How do you grip a surface that offers so few handles? This site on non-specific lipid-transfer protein 2 from Brassica napus is largely uncharged and rich in glycine, proline and small polar residues. A binder has to make the most of exposed backbone and scattered hydrophobic side chains.

The target sequence: ALSCGTVSGYVAPCIGYLTQNGPLPRGCCTGVTNLNNMARTTPDRQQACRCLVGAANSFPTLNAARAAGLPKACGVNIPYKISKSTNCNSVR

The starting design, a helical minibinder of 88 residues: MSLAERKEMTRGGVADLIETIEYMERQMRGRNPEAARQLRELLRRARRLLREIEAAGARRRAVARFERRYQRLGMGVAEVARADSLAQ

Predicted structure:
Amino acid sequence: ALSCGTVSGYVAPCIGYLTQNGPLPRGCCTGVTNLNNMARTTPDRQQACRCLVGAANSFPTLNAARAAGLPKACGVNIPYKISKSTNCNSVR
Amino acid sequence: MSLAERKEMTRGGVADLIETIEYMERQMRGRNPEAARQLRELLRRARRLLREIEAAGARRRAVARFERRYQRLGMGVAEVARADSLAQ
């Protein structure tokens, strides 16, 4: 199973974009792509979802629109919305 | 994934993380000197990790250690950003 430490490591480069209104760095989209490729099973995808929701809740300055749009911005097909409130149990 | 593929994924991630840390440090340097200092320490560690990955073969124990170090570096960057976010 994926650990939230691993998930955090992959998406750490996204933080400026998501919380500081910065540019979307290449490392962010590399990290999102790598995370998506590693989350190969439904349980892995649900765990990645839980880790991302937890991370989102840890940043009071999170830009909700940027977070929700991040998969599209990186060209990665992630089957759920990245938000503080996503229902990860419904992720298939 | 093969050990070689895992090693290369980690190397690329560390290289991209280095560029992100450099950018973040510049953004914080005048505004949040403590955060900038923490990022410079993480940058030194990331650069050392990259050199070690580039020098090593794709052996299981070594690759696993590289992956853990990359993960911990990412967590450190996230913590600096969180602390900076709370200070704003």

Every structure and effect described here is computed, and none comes from measurement. Each mutant is made from, and compared with, the best design so far, called the template. Residues belong to the binder unless marked as the target's.

What do M9T, M75Q and A81H do together? M9 in helix 1 rests against target N34, while M75 and A81 in helix 3 touch target G5 and I15, respectively.

Result: The mutant is predicted to bind more weakly and has no reliable placement on the target. Histidine may crowd the space that alanine occupies, but either lost methionine could also matter.

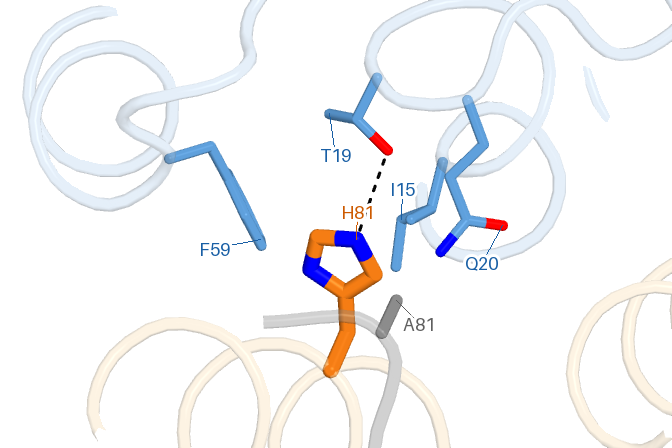
A81H near target I15, T19, Q20 and F59, with the old side chain gray, the new one orange and target residues blue. The close-ups each come from a single predicted structure, whose polar contacts are dashed; the description keeps to bonds found in a majority of the models.

How does the combination T20E, M28F and Q71E fare? In helix 1, T20 lies against target P13 and M28 has no lasting partner. Q71 in helix 3 touches and hydrogen-bonds to target T6.

Result: The modelled interaction gets stronger, and this becomes the template. E20 still meets target P13 and adds a hydrogen bond to the backbone of target G16, F28 leans on target Q20, and E71 only grazes target T6 and G9. Elsewhere, M24, R31 and Q88 pick up target I15, Q20 and T61, respectively. Helix 1 seems better seated, though no single mutation can claim the gain.

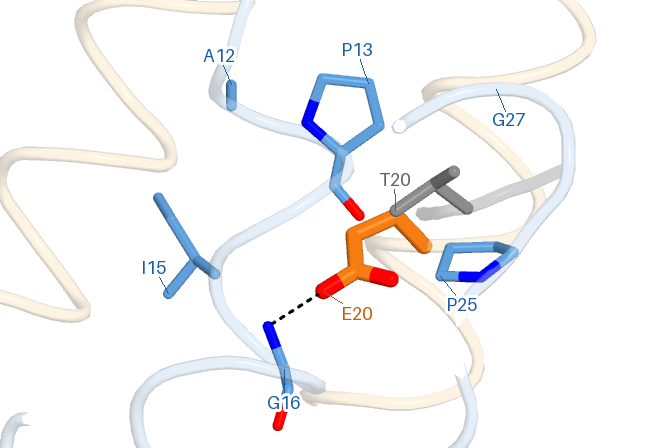
T20E beside target P13, I15 and G16.

What happens with S85G alone? S85 in helix 3 sits against target F59 and T61 and hydrogen-bonds to that threonine's backbone and side chain.

Result: The predicted effect is strongly negative, with no convincing bound arrangement. Glycine leaves no side chain to pack here and probably loosens the helix too.

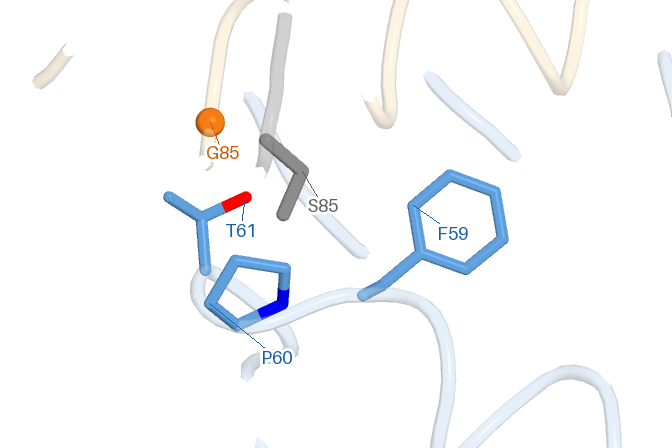
S85G beside target F59, P60 and T61.

What about F28M, A81E and Q88F? F28 touches target Q20, A81 nestles against target I15 and F59, and the terminal Q88 meets target T61.

Result: Binding is predicted to be much weaker, and the binder's position becomes uncertain. A carboxylate at 81, facing hydrophobic side chains, is a plausible cause, although it is not tested alone.

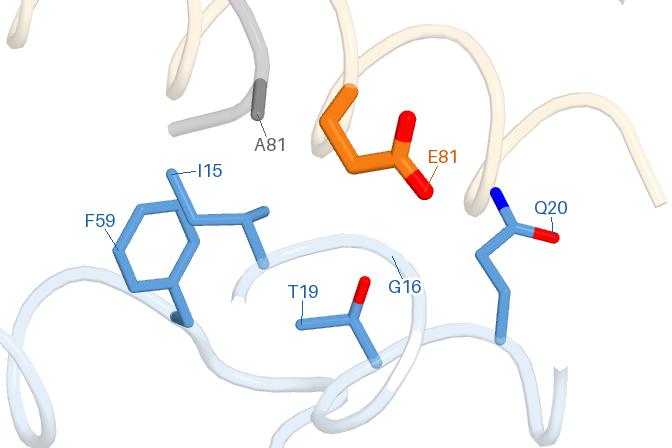
A81E near target I15, Q20 and F59.

Do Y23F, E71D and R82E change the picture? Y23 in helix 1 lies on target G22 and P23, hydrogen-bonding to the glycine's backbone. E71 brushes target T6 and G9, and R82 in helix 3 runs along target S58 and F59.

Result: The trio is expected to hurt badly. With no dependable complex to inspect, the lost hydroxyl, the shorter acid and the charge reversal all remain suspects.

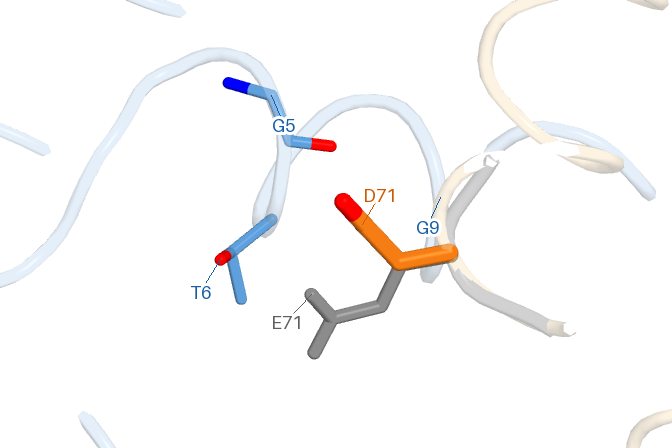
E71D overlaid on the template's pose, near target G5, T6 and G9.

What does F28Y do? It adds a hydroxyl to the ring resting on target Q20.

Result: Predicted binding is about the same, so the template keeps F28. Y28 packs against target Q20 and hydrogen-bonds to it, while R31 loses its own bond to that residue. One bond may simply replace the other.

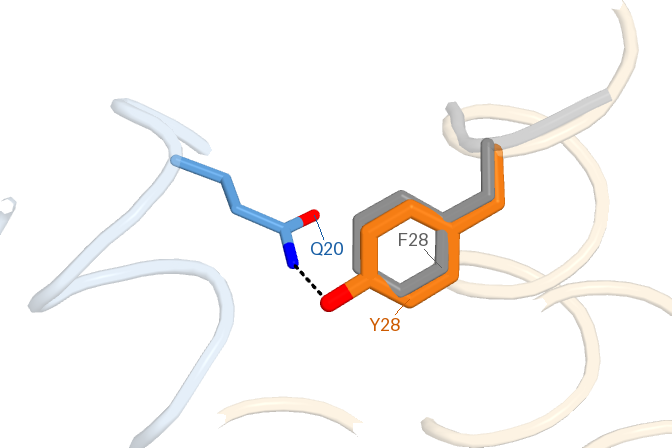
F28Y beside target Q20.

How do E20D, R31A and S85F act together? E20 contacts target P13 and the backbone of target G16, the loop residue R31 bonds to target Q20, and S85 engages target F59 and T61.

Result: They are predicted to impair binding severely, leaving no well-defined complex. Each alters a hydrogen-bonding side chain, and phenylalanine may also be too bulky at 85.

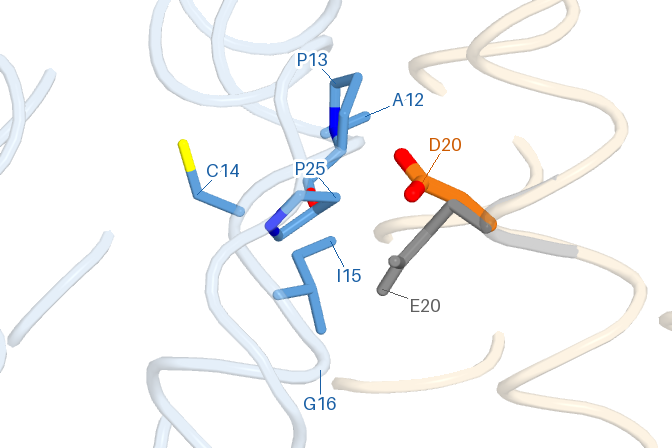
E20D overlaid on the template's pose, near target P13, I15 and G16.

What follows from M75N, A81V and L86Y, all in helix 3? M75 covers target G5, A81 meets target I15 and F59, and L86 rests on target P60.

Result: The modelled interaction gets much weaker. N75 hydrogen-bonds to the backbone of target G5, V81 keeps alanine's partners, and Y86 stays on target P60 while bonding to the backbone of target S58. However, S85 loses its contact with target F59 and its hydrogen bonds to target T61. Its bulkier neighbors may nudge this end of the helix out of place, at a cost the new bonds cannot repay.

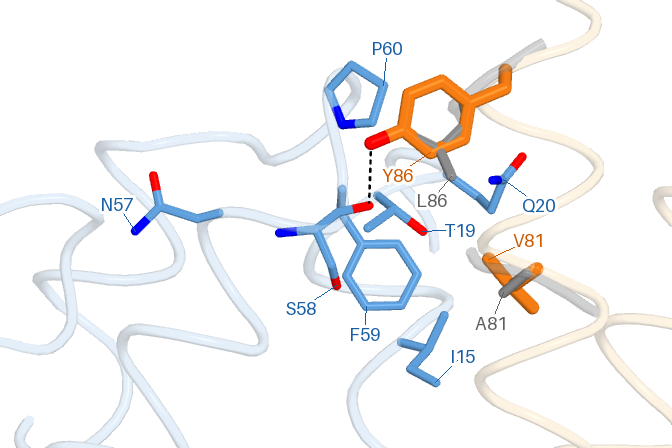
A81V and L86Y near target I15, S58, F59 and P60.

Does E34R, a charge reversal in helix 2, matter? E34 has no persistent contact with the target.

Result: The predicted effect is about neutral, and the template stays. R34 finds no steady partner either, which likely explains the indifference.

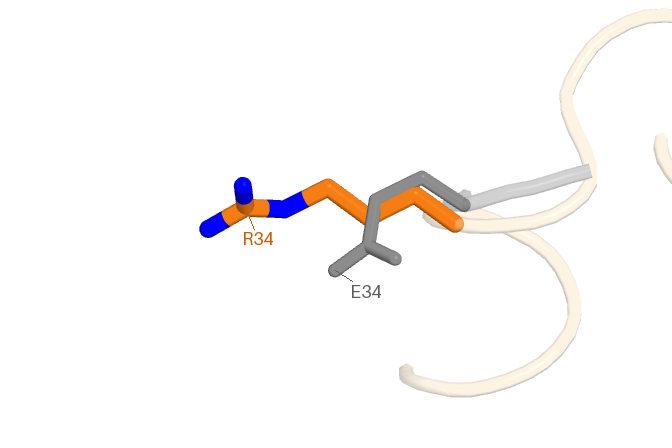
E34R, with no target residue close enough to draw.

What comes of M24L? The methionine, in helix 1, presses against target I15.

Result: This mutant is predicted to bind far more tightly and becomes the template. L24 touches the same isoleucine, so the contacts alone do not explain the gain. Leucine is less flexible than methionine, and it may fit more snugly while giving up less freedom on binding.

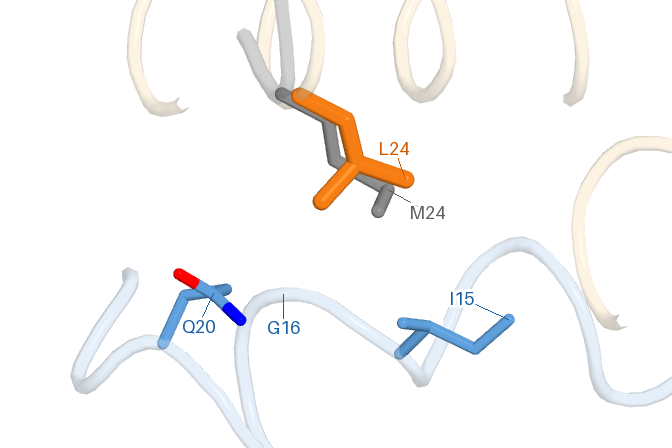
M24L beside target I15, G16 and Q20.

How does the binder respond to E20L, A81G and S85K? E20 lies on target P13 and bonds to the backbone of target G16. A81 touches target I15 and F59, and S85 holds target F59 and T61.

Result: A large loss of binding is predicted, and the model cannot place the binder with any certainty. Leucine cannot make glutamate's side-chain hydrogen bond, glycine removes a packing methyl group, and lysine puts a long, charged chain where a small one fits. Any of these could contribute.

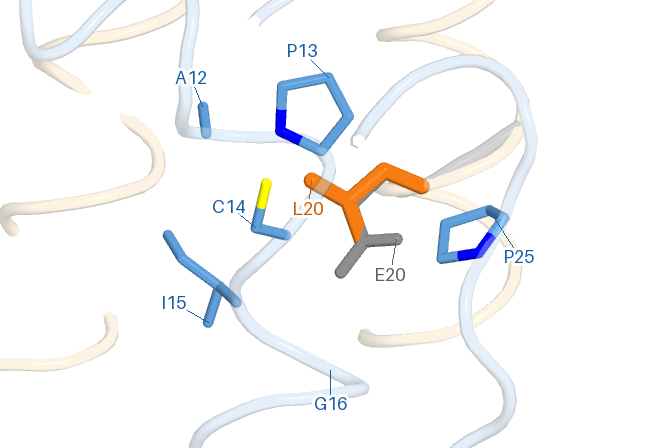
E20L overlaid on the template's pose, near target P13, I15 and G16.

What is the effect of R31I, E71D and G74K? R31 hydrogen-bonds to target Q20, and in this template E71 both touches and bonds to target T6. G74 in helix 3 skims target S8, G9 and A12.

Result: The mutant is predicted to bind far more weakly, with no trustworthy bound structure. Glycine at 74 probably lets helix 3 approach the target helix closely, leaving little room for lysine. The hydrogen bonds from 31 and 71 are also at stake.

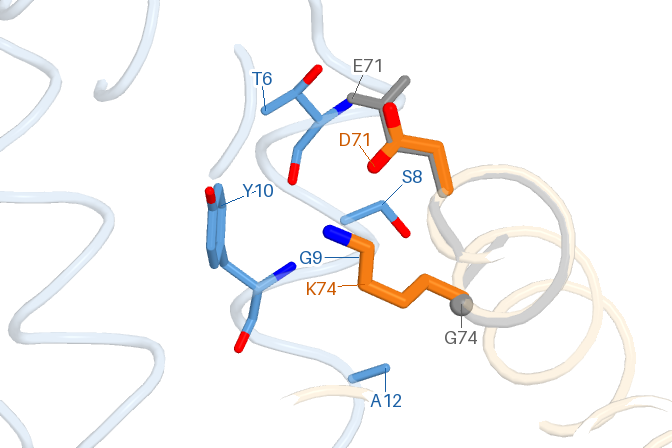
E71D and G74K overlaid on the template's pose, near target T6, S8, G9 and A12.

What does E20D do on its own? It keeps the charge but shortens the side chain that lies across target P13 and bonds to the backbone of target G16.

Result: This single mutation is expected to hurt greatly, and no settled binding mode emerges. Aspartate probably cannot reach the same backbone site from where the helix sits. Charge alone is evidently not enough, and this mutation could account for the earlier loss alongside R31A and S85F.

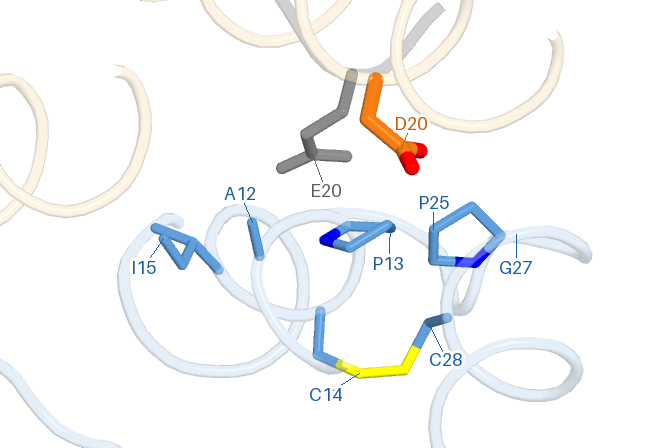
E20D near target A12, P13, I15 and P25.

And L17S, E20D and K82N's position in helix 3 aside, what about Y70F, M75E and R82K? Y70 lightly touches target G9 and Y10, M75 covers target G5, and R82 lies along target S58 and F59.

Result: Together they are predicted to improve binding, and all three enter the template. F70 settles more fully onto target G9 and Y10, while E75 and K82 keep their predecessors' partners. The backbone of G74 gains a hydrogen bond to target S8, and Y23 stops packing against target G22. Dropping the hydroxyl at 70 may let the helices draw closer, but the three effects cannot be separated.

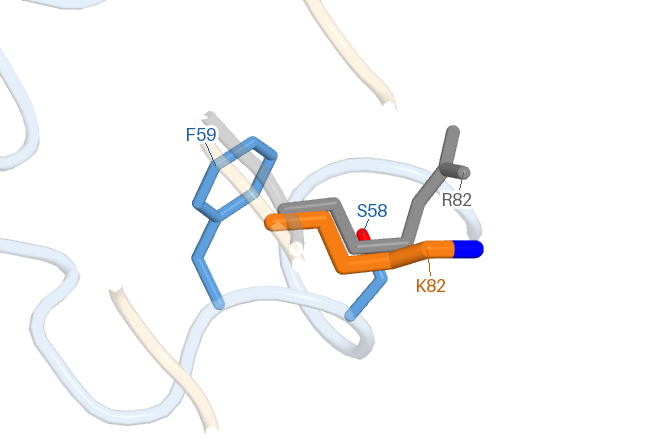
R82K beside target S58 and F59.

How do L17S, E20D and K82N combine? L17 in helix 1 grazes target A12 and P13, E20 engages target P13 and G16, and K82 rests on target S58 and F59.

Result: The predicted effect is sharply negative, and the complex is left poorly defined. E20D did as much alone in an earlier template, so this says little about positions 17 and 82.

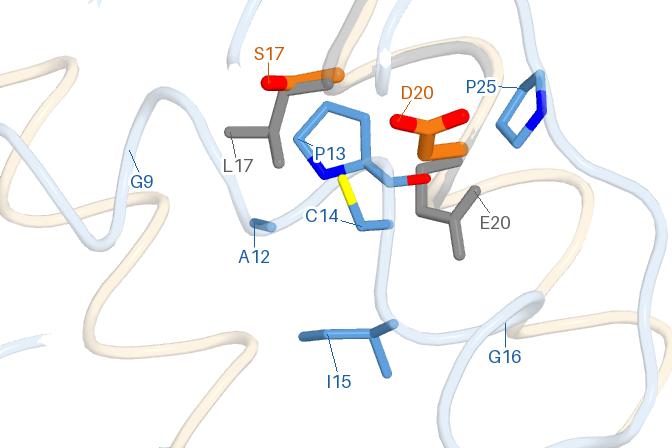
E20D and L17S overlaid on the template's pose, near target A12, P13 and G16.

Where do A78I, A81V and S85A lead? A78 in helix 3 makes glancing contact with target S8, I15 and F59. A81 sits against target I15 and F59, while S85 touches target F59 and T61 and hydrogen-bonds to the latter.

Result: The modelled interaction is essentially unchanged, and the template stays. I78 packs against target S8, A12 and F59, V81 adds target Q20, and K82 gains a hydrogen bond to target S58. A85 touches target P60 and T61 without serine's bonds, while F28 slips off target Q20, E75 leaves target G5, and G74 loses its bond to target S8. Gains and losses appear to cancel, so in this setting valine at 81 and alanine at 85 are tolerated.

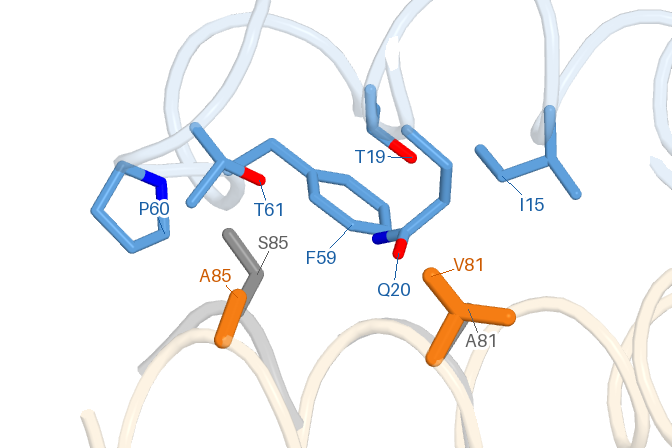
S85A and A81V near target I15, F59, P60 and T61.

What difference does F70I make? It swaps the ring lying on target G9 and Y10 for a branched aliphatic side chain.

Result: It is predicted to impair binding. I70 keeps no lasting hold on the target, G74 loses its bond to target S8 and M9 parts from target M38, although Y23 regains target G22. Hydrophobicity seems insufficient here without the reach and flat face of a ring.

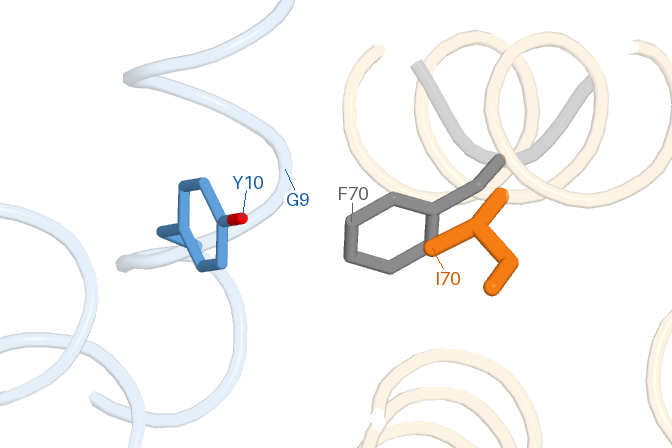
F70I near target G9 and Y10.

How does a mutant with L24I, F70M and G74Q behave? L24 presses on target I15, F70 covers target G9 and Y10, and the backbone of G74 bonds to target S8.

Result: Far weaker binding is predicted, with no reliable docking. Isoleucine branches closer to the backbone than leucine, methionine lacks a ring, and glutamine adds bulk where the helices approach. Their shares of the loss are unknown.

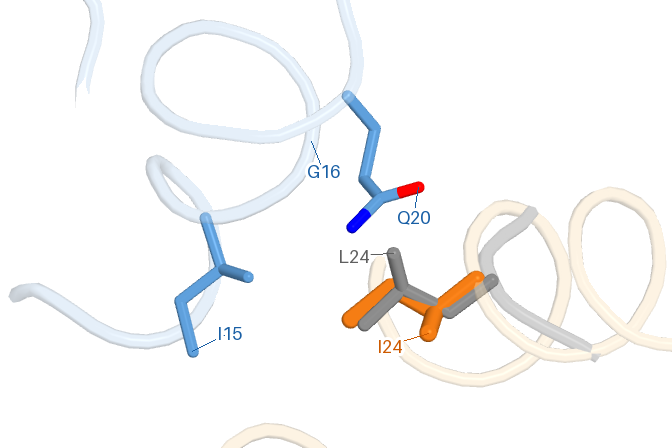
L24I overlaid on the template's pose, near target I15, G16 and Q20.

The best design overall carries T20E, M24L, M28F, Y70F, Q71E, M75E and R82K. It is predicted to bind far more tightly than the start, and its interface is modelled with confidence.

Its sequence: MSLAERKEMTRGGVADLIEEIEYLERQFRGRNPEAARQLRELLRRARRLLREIEAAGARRRAVARFERRFERLGEGVAEVAKADSLAQ

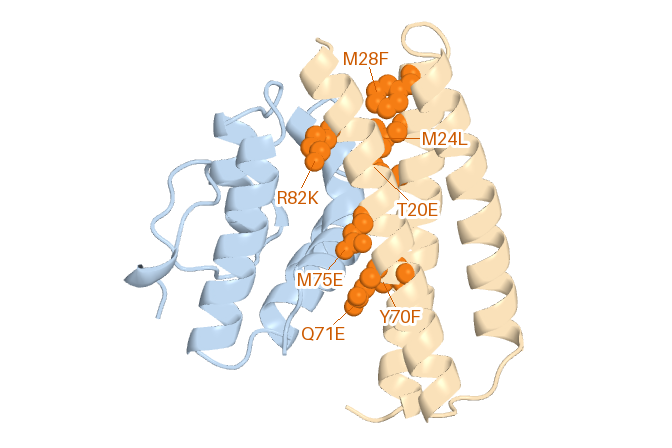
The final complex, with the target pale blue, the binder pale orange and side chains that differ from the start as orange spheres.

What does this target want from a binder? The predictions favor two helices fitted closely to its surface. On helix 1, they favor leucine at 24 against target I15 and glutamate at 20, long enough to reach the backbone of target G16. Phenylalanine or tyrosine at 28 meets target Q20, with support from R31, while M9, D16 and Y23 extend the contact.

On helix 3, they favor an aromatic ring at 70 over target G9 and Y10, glutamate at 71 by target T6, and glycine at 74 next to target S8. Small side chains at 81 and 85 suit the patch formed by target I15, F59 and T61, flanked by K82 and L86.

The clearest things to avoid, each predicted to hurt alone, are aspartate at 20, isoleucine at 70 and glycine at 85. Large or charged residues at 74, 81 and 85 also look unfavorable, though that evidence comes only from combined mutations.